# An antibody Fv against a PPC domain-containing protein from Bdellovibrionota

Target sequence: MMQVQKGEKGWSVRLDIDEPLFGSLEKIAFENNWKSGFIWGLGALKNCELGFYHLHQKTYDRKMFKDEAELLALTGNLAMLEGKPFFHLHAVLGGSDFKCFGGHLFMADVAVTCELFFSEQNIPASRVDNPIIGLKHLDFCGIK

Starting Fv (binder residues are prefixed H: or L: and numbered sequentially along each chain; unprefixed residues are the target's): VH: DVQLQESGPGLVKPSQSLSLTCTVTGYIPFGWADYNWIRQFPGNKLEWMGYIDTLGSKSYNPSLKSRISITRDTSKNQFFLQLNSVTTEDTATYYCAIMNYKFQYWGQGTLVTVSA VL: DIVLTQSPTIMSVSPGEKVTLTCSASSSSDDIYVYWYQQKPGSSPKVWIYSNSNLASGVPARFSGSGSGTSYSLTISSMEAEDAASYFCLQYHNSRRTFGGGTKLELK

The predicted pose of the binder on its target:
Amino acid sequence: MMQVQKGEKGWSVRLDIDEPLFGSLEKIAFENNWKSGFIWGLGALKNCELGFYHLHQKTYDRKMFKDEAELLALTGNLAMLEGKPFFHLHAVLGGSDFKCFGGHLFMADVAVTCELFFSEQNIPASRVDNPIIGLKHLDFCGIK
Amino acid sequence: DVQLQESGPGLVKPSQSLSLTCTVTGYIPFGWADYNWIRQFPGNKLEWMGYIDTLGSKSYNPSLKSRISITRDTSKNQFFLQLNSVTTEDTATYYCAIMNYKFQYWGQGTLVTVSA
Amino acid sequence: DIVLTQSPTIMSVSPGEKVTLTCSASSSSDDIYVYWYQQKPGSSPKVWIYSNSNLASGVPARFSGSGSGTSYSLTISSMEAEDAASYFCLQYHNSRRTFGGGTKLELK
């Protein structure tokens, strides 16, 4: 069972084996009314989908990595998109051969434990289209 | 809960463009998704056409890449297919589908016939 | 591009018999995830097995999926009448999806 605790400087989160990373974070964000902020952490993940964005083609190369890997660094932010909390996460992973790989994180399950810290940013944040890059980028406009 | 409905003309003339709308209702319970178009030809063969994802990134079937465009209007909960320069070989049932690694929501499908 | 081949195109099976449907990929990678879909006439395809071996919600335990490299299979341990349908495999690789040609499974 995951554990979530609010402290003076932010929120501590432990996700447990087999829990879905994004589904769990989205549930936590909904239940605790997180609307913007920063997240980082470490642990171990499996069933990771990673991506590399090719600006010229405006597409991700996406690849699934089934095996357990060390989560050496997870960094990201939370903003509102389509009326929901949306986590934009990047990860650096370590394989059993001790080589690192990483990218934009689309999906993962917890392989052992995932230990995260979330710092709420009490300003509005959302994602809006940027046609130059072909992606929705972070926006801090004061609109609803 | 989540429901998808395809809409658009059921008959298109050769050399014209096919345009379809997928209207999404209900709450999608996950942040990241691929918003796909898939078609099923007479004879039941399925072909993945492409997607646009939650952030706007796109991927297209290479066989269609010169003719296809997929876009979204998040304010209306809709995503769109445009297929240019159609021929009778583009006659098919067109499905929209929202997918992540585990869950998928499919529309009911809409038949588009390409004929003179 | 990976091509998925499903054979046979039609398979007739008696109730209670074991069924194995196959899906062959034109090239191999441990990074290929295979999905299986069940489709009944008049309905859209439904995901049946995801990521090679995981059953979708509500799928009976008599179904299983396996495979690696270039060879993937869907198995029904004991055929039931409700299992008669078309089954499609799909690979997800490098941000692209490719369907196999399908196998129509009929009750004998």

All structures and binding outcomes here are predictions from modeled interfaces, not measurements.

## H:Leu55Phe and H:Gly56Pro

What is the expected affinity change from these CDR-H2 swaps? A large decrease. H:Phe55 keeps leucine's contacts with Phe86 and Lys136 and adds Tyr60, His88, His104 and Leu135, while H:Pro56 only grazes the target. However, H:Ser57 and H:Lys58 each lose a hydrogen bond to the target backbone, so the bulkier, stiffer loop may fit poorly. The starting design remains the reference.

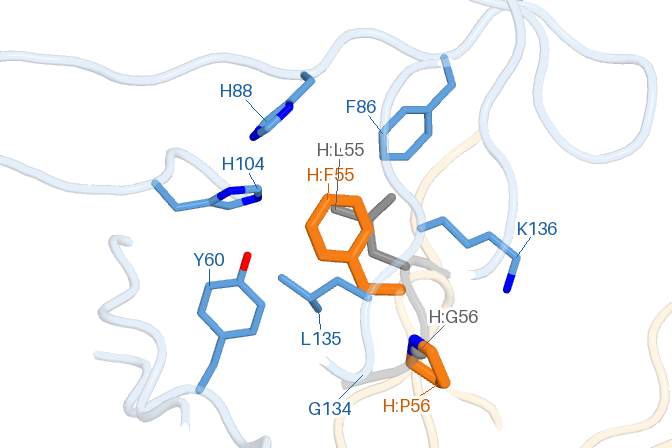
H:Leu55Phe and H:Gly56Pro near Tyr60, Phe86 and Lys136, with old side chains gray, new ones orange and target residues blue. Only one of the repeated predictions is pictured each time, with dashes for its possible hydrogen bonds; the text follows the consensus of the predictions, so the two can differ.

## H:Tyr101Gly and L:Ile32Ala

How is the predicted favorability of binding affected by this pair? It goes up. CDR-H3 gives up its tyrosine's packing on Met107, but in CDR-L1, where isoleucine only brushed Lys66, H:Tyr101Gly's partner L:Ala32 forms a backbone hydrogen bond to it. H:Asp53 also gains a salt bridge with Arg62. Smaller side chains may let the loops settle closer, though neither swap is tested alone. Both enter the reference.

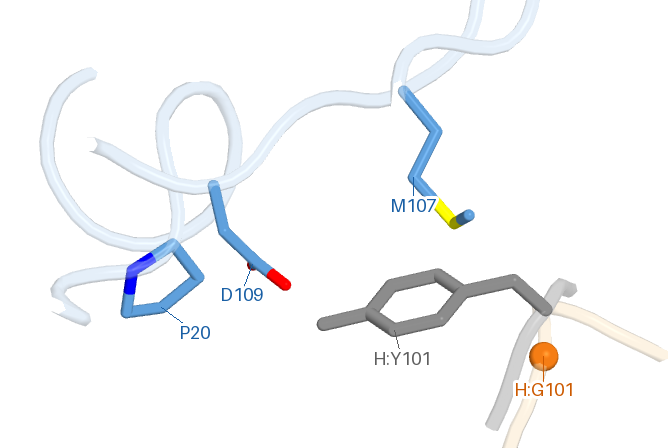
H:Tyr101Gly near Pro20, Met107 and Asp109.

## H:Pro29Thr and H:Lys102Tyr

Which direction does modeled affinity move with these swaps? Downward. Neither original residue has a steady contact. H:Thr29 skims Glu26, and H:Tyr102 in CDR-H3 packs on Pro20 and Met107 and hydrogen-bonds to Asp109 and the Ala108 backbone. These gains do not explain the decline; losing proline's rigidity in CDR-H1 is one possibility.

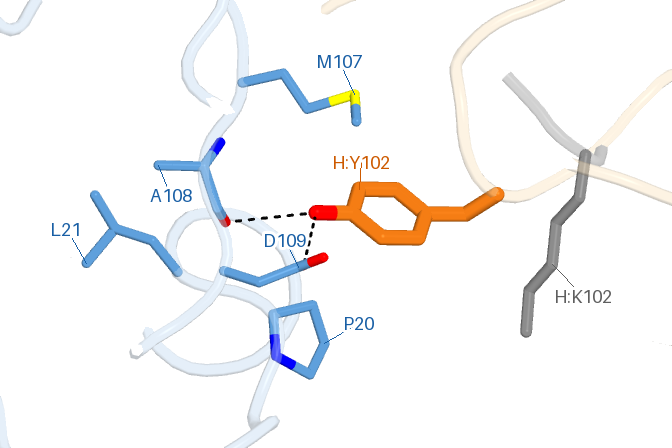
H:Lys102Tyr near Pro20, Met107, Ala108 and Asp109.

## H:Gly31Met

Is this candidate predicted to outperform the reference? No, it underperforms. Methionine lies against Phe22, Glu26, Phe86 and Phe87, but glycine's backbone hydrogen bond to Glu26 disappears. A long side chain seems to cost this part of CDR-H1 its close approach.

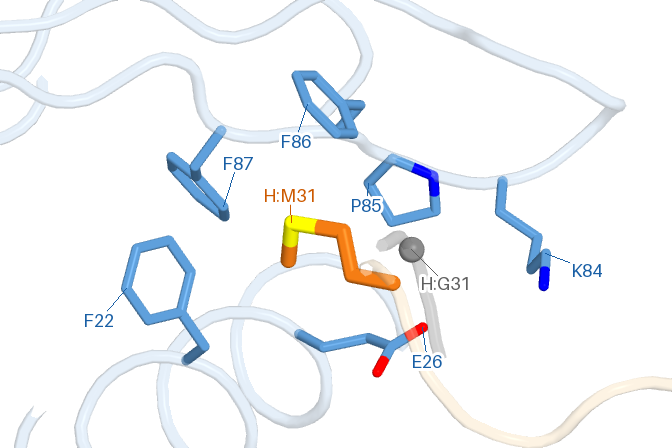
H:Gly31Met near Phe22, Glu26, Phe86 and Phe87.

## H:Tyr51Phe and H:Ser57Ile

Do these CDR-H2 swaps compromise predicted binding? Yes, they do. Each removes a hydroxyl and its hydrogen bond, tyrosine's to Arg62 and serine's to the Tyr60 backbone. H:Ile57 still leans on Tyr60, but the H:Asp53 salt bridge and the backbone bond from H:Leu55 to Lys136 also go. Nonpolar replacements appear ill-suited to this polar network.

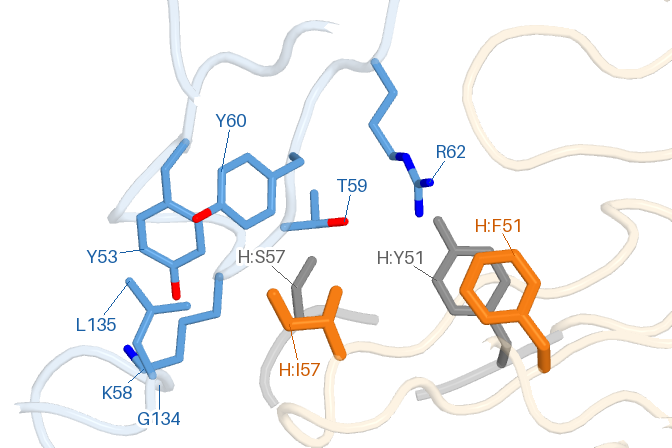
H:Tyr51Phe and H:Ser57Ile near Tyr53, Tyr60 and Arg62.

## H:Asp53Glu

Does lengthening this CDR-H2 acid reduce computed affinity? No, it raises it. Glutamate gives up the Arg62 salt bridge and only lightly touches Tyr60, Phe106 and Leu135. Nearby, H:Ser57 trades its hydrogen bond to Tyr60 for packing on Tyr53. The contacts offer no clear reason for the gain. The swap joins the reference.

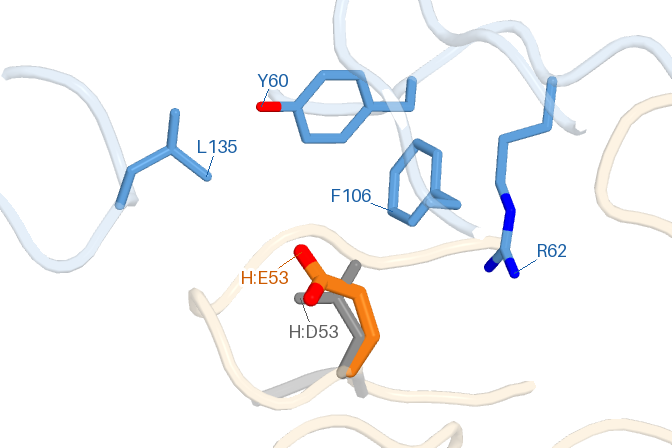
H:Asp53Glu near Tyr60, Arg62, Phe106 and Leu135.

## H:Ser59Gln

What affinity change is expected here? None to speak of. Serine grazes Thr59, and glutamine extends that faint contact to Tyr60. H:Lys58 loses its backbone hydrogen bonds to Lys58 and Thr59, suggesting that this edge of CDR-H2 has some slack. The reference stands.

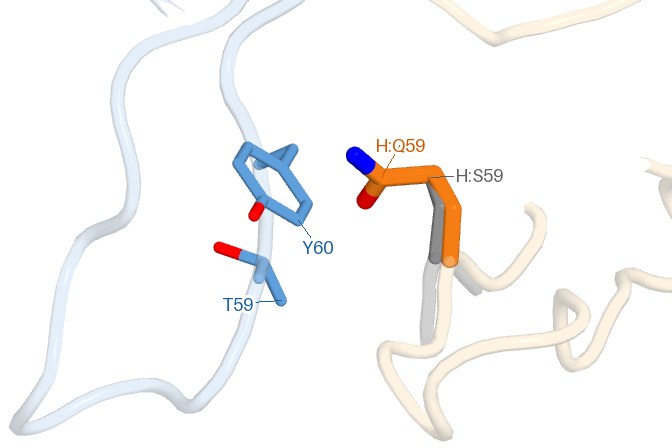
H:Ser59Gln near Thr59 and Tyr60.

## H:Trp32Gln

How does this CDR-H1 swap affect the modeled favorability of binding? It is essentially unaffected. Tryptophan rests on Arg62, Phe86 and Phe106, whereas glutamine keeps only Phe106. The large ring apparently contributes less than its contacts suggest.

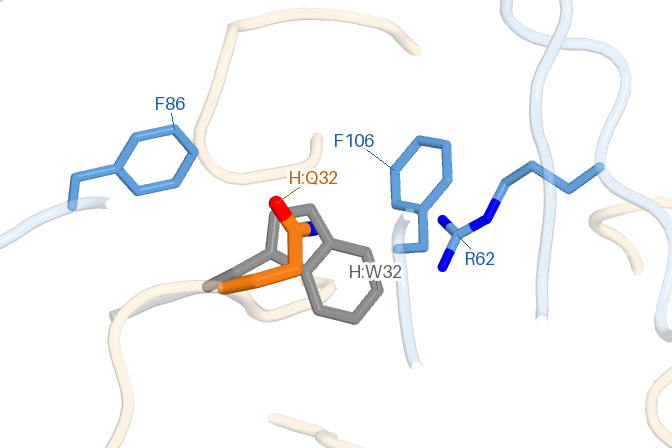
H:Trp32Gln near Arg62, Phe86 and Phe106.

## H:Trp32Ile and L:Val34Met

Which way does predicted affinity move with this pair? It stays about where it is. Isoleucine leaves Arg62 but nestles against Phe22, Phe86 and Phe106, a natural setting for a hydrocarbon side chain. L:34 has no steady target contact as either residue. H:32 again looks tolerant, and the reference keeps its tryptophan.

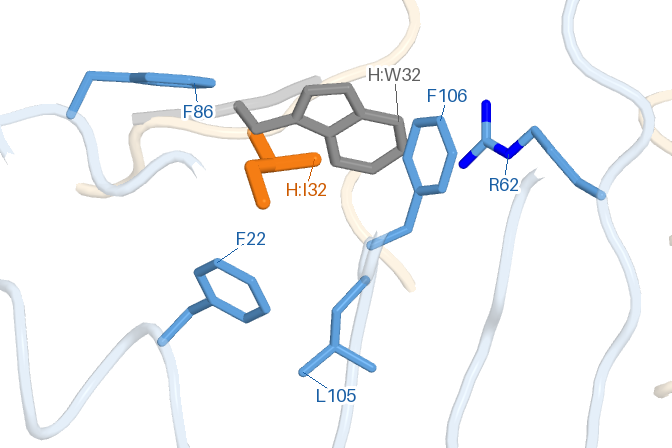
H:Trp32Ile near Phe22, Phe86 and Phe106.

## H:Asp34Leu, H:Leu55Ser and H:Gly56Arg

Is this candidate expected to outperform the reference? No, it falls far short, and the complex cannot be modeled reliably. The swaps remove an acid paired with Arg62 and a leucine packed on Phe86, and put a long cation where glycine skirts Gly134 and Leu135. Any of these could be responsible.

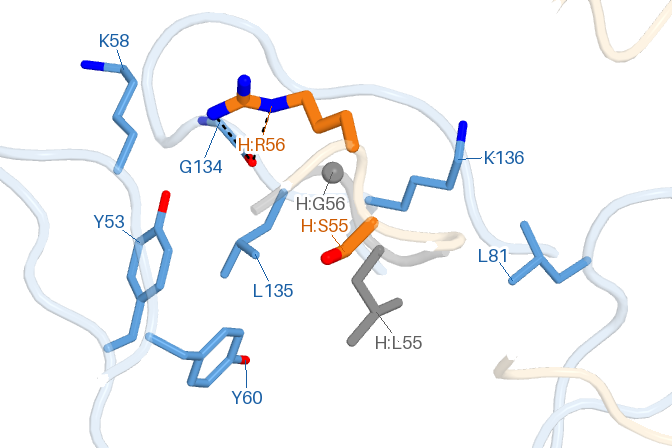
H:Leu55Ser and H:Gly56Arg near Tyr60, Gly134, Leu135 and Lys136.

## H:Ser59Tyr

Does this swap compromise modeled binding? Yes. Tyrosine turns serine's faint contact into packing on Thr59 and Tyr60, plus a hydrogen bond to the Tyr60 backbone. Meanwhile H:Ser57 leaves Tyr53 and H:Lys58 loses its bond to Lys58. Glutamine loses that bond without penalty, so the likelier problem is the ring displacing the loop.

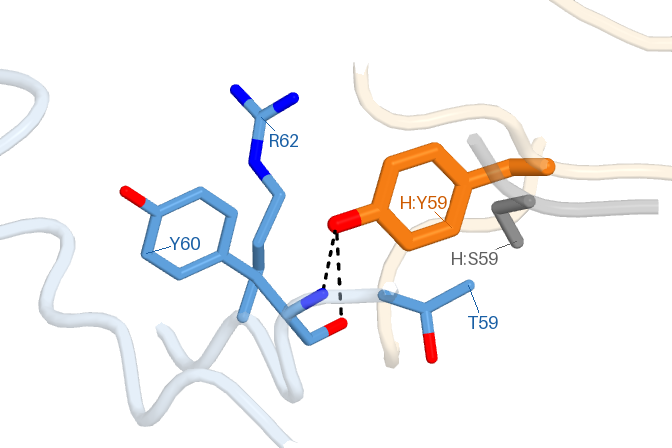
H:Ser59Tyr near Thr59, Tyr60 and Arg62.

## H:Phe30Asp, H:Ser57Leu and L:Asp31Leu

Do these swaps reduce predicted affinity? Yes, sharply, leaving no trustworthy bound arrangement. An acid replaces a phenylalanine near Glu26, leucine replaces the small serine against Tyr53 and Tyr60, and the CDR-L1 acid beside Lys63 and Met64 is lost. Charge mismatch and crowding are both plausible, but cannot be separated.

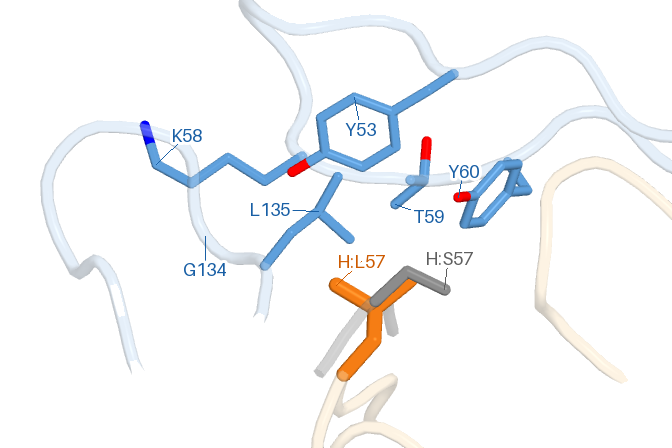
H:Ser57Leu near Tyr53, Tyr60 and Leu135.

## H:Ser57Tyr, L:Asn94His and L:Ser95Gln

What is the expected affinity change for this trio? A large decrease, with the binder's placement uncertain. In the reference, H:Ser57 sits against Tyr53 and Tyr60, L:Asn94 brushes Asp61 and Arg62, and L:Ser95 hydrogen-bonds to the backbone of Tyr60 and Arg62. Enlarging all three may crowd this target strand.

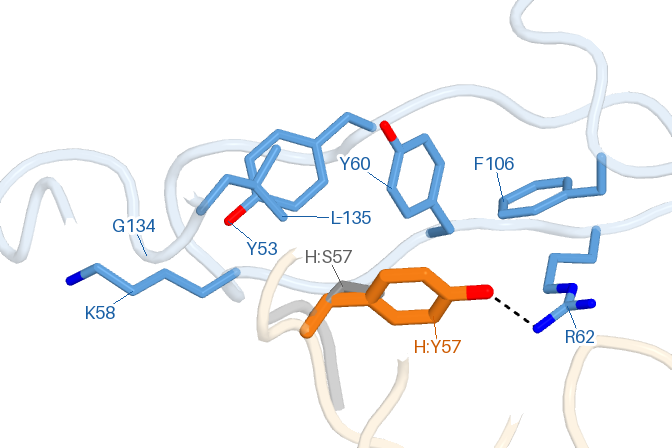
H:Ser57Tyr near Tyr53, Tyr60 and Arg62.

## H:Thr54Tyr, H:Ser59Asp and L:Tyr92Arg

How does the computed favorability of binding respond? It drops steeply. H:Tyr54 adds Glu82 to threonine's contacts with Leu81 and Phe86, and H:Asp59 still only grazes Thr59. In CDR-L3, tyrosine hydrogen-bonds to both Glu49 and Arg62; arginine pairs with Glu49 but brings positive charge close to Arg62. CDR-L1 also loses its bonds to Asn47 and Lys66. Repulsion is a plausible cause, though not isolated.

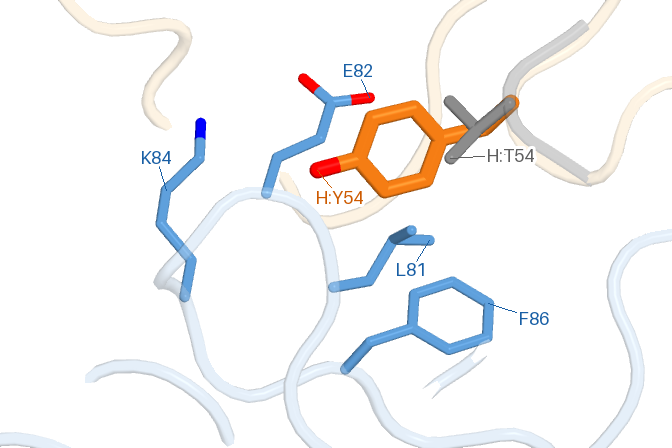
H:Thr54Tyr near Leu81, Glu82 and Phe86.

## H:Gly31Ser, H:Ser59Gln and L:Asn54Lys

Which direction does modeled affinity move with these three? Upward. H:Ser31 keeps glycine's backbone bond to Glu26, packs on Glu26 and Phe86, and adds a hydrogen bond to the Pro85 backbone. Unlike methionine, it seems small enough to add contacts without sacrificing the old one. H:Gln59, neutral alone, only brushes Tyr60, and L:54 has no steady contact before or after. Serine is thus the likeliest contributor, though untested alone. All three enter the reference.

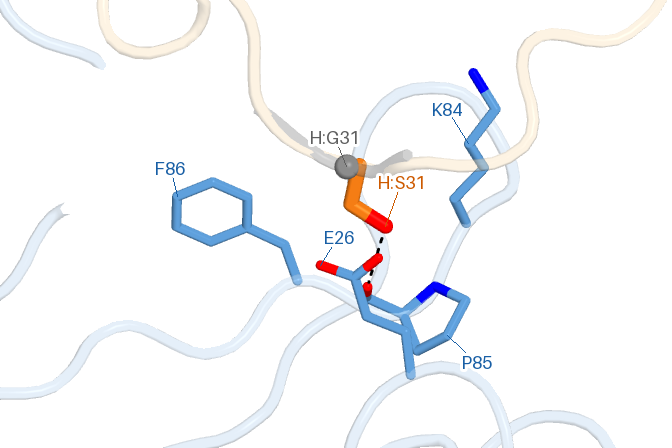
H:Gly31Ser near Glu26, Pro85 and Phe86.

## H:Tyr27Val, H:Ser57Phe and L:Asn94Leu

Is this candidate predicted to outperform the reference? No, it underperforms badly. H:Phe57 spreads from Tyr60 onto Tyr53, Lys58, Thr59 and Leu135, and L:Leu94 firms up a light contact with Lys63. But H:Val27 loses most of tyrosine's packing on Lys84, H:Thr54 leaves Leu81 and Phe86, and H:Leu55 loses its bond to Lys136. The new ring may lever CDR-H2 away.

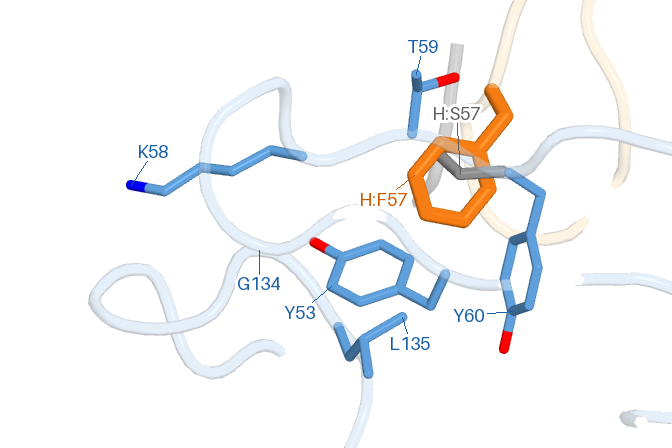
H:Ser57Phe near Tyr53, Lys58, Tyr60 and Leu135.

## What this target wants

The best design carries H:Gly31Ser, H:Asp53Glu, H:Ser59Gln, H:Tyr101Gly, L:Ile32Ala and L:Asn54Lys. It is predicted to bind far better than the start, with a confidently modeled interface.

Final Fv: VH: DVQLQESGPGLVKPSQSLSLTCTVTGYIPFSWADYNWIRQFPGNKLEWMGYIETLGSKQYNPSLKSRISITRDTSKNQFFLQLNSVTTEDTATYYCAIMNGKFQYWGQGTLVTVSA VL: DIVLTQSPTIMSVSPGEKVTLTCSASSSSDDAYVYWYQQKPGSSPKVWIYSNSKLASGVPARFSGSGSGTSYSLTISSMEAEDAASYFCLQYHNSRRTFGGGTKLELK

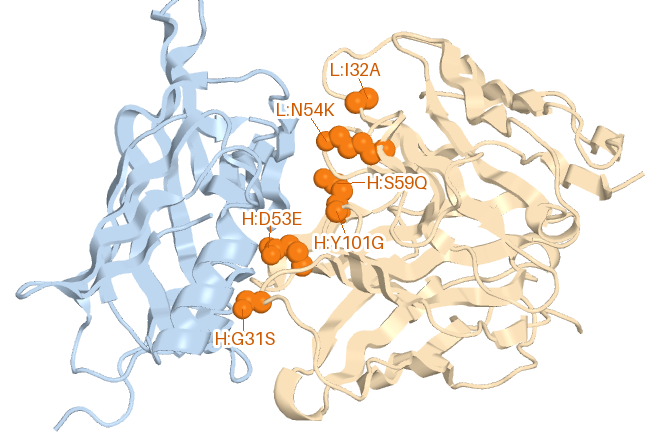
The final complex, with the target pale blue, the binder pale orange and side chains that differ from the start as orange spheres.

The predictions favor surrounding Arg62 with an acid at H:34 and tyrosine hydroxyls at H:51 and L:92, the latter also reaching Glu49. They favor moderate side chains at H:Thr54 and H:Leu55 against Phe86, with the H:Leu55 backbone bonded to Lys136. At the edges, H:Tyr27 rests on Lys84, framework H:Arg72 pairs with Glu82, and CDR-L1 meets Asn47, Lys63, Met64 and Lys66.

Small residues are favored at H:31, H:56, H:57 and L:32, and glutamate over aspartate at H:53. H:32 tolerates varied chemistry, and H:101 needs no ring. The predictions disfavor methionine at H:31, tyrosine at H:59 and, on evidence from combined swaps only, bulk at H:55 to H:57 or positive charge beside Arg62. Extra contacts repeatedly accompany weaker predicted binding, so preserving the loops' fit appears to matter more than enlarging the interface.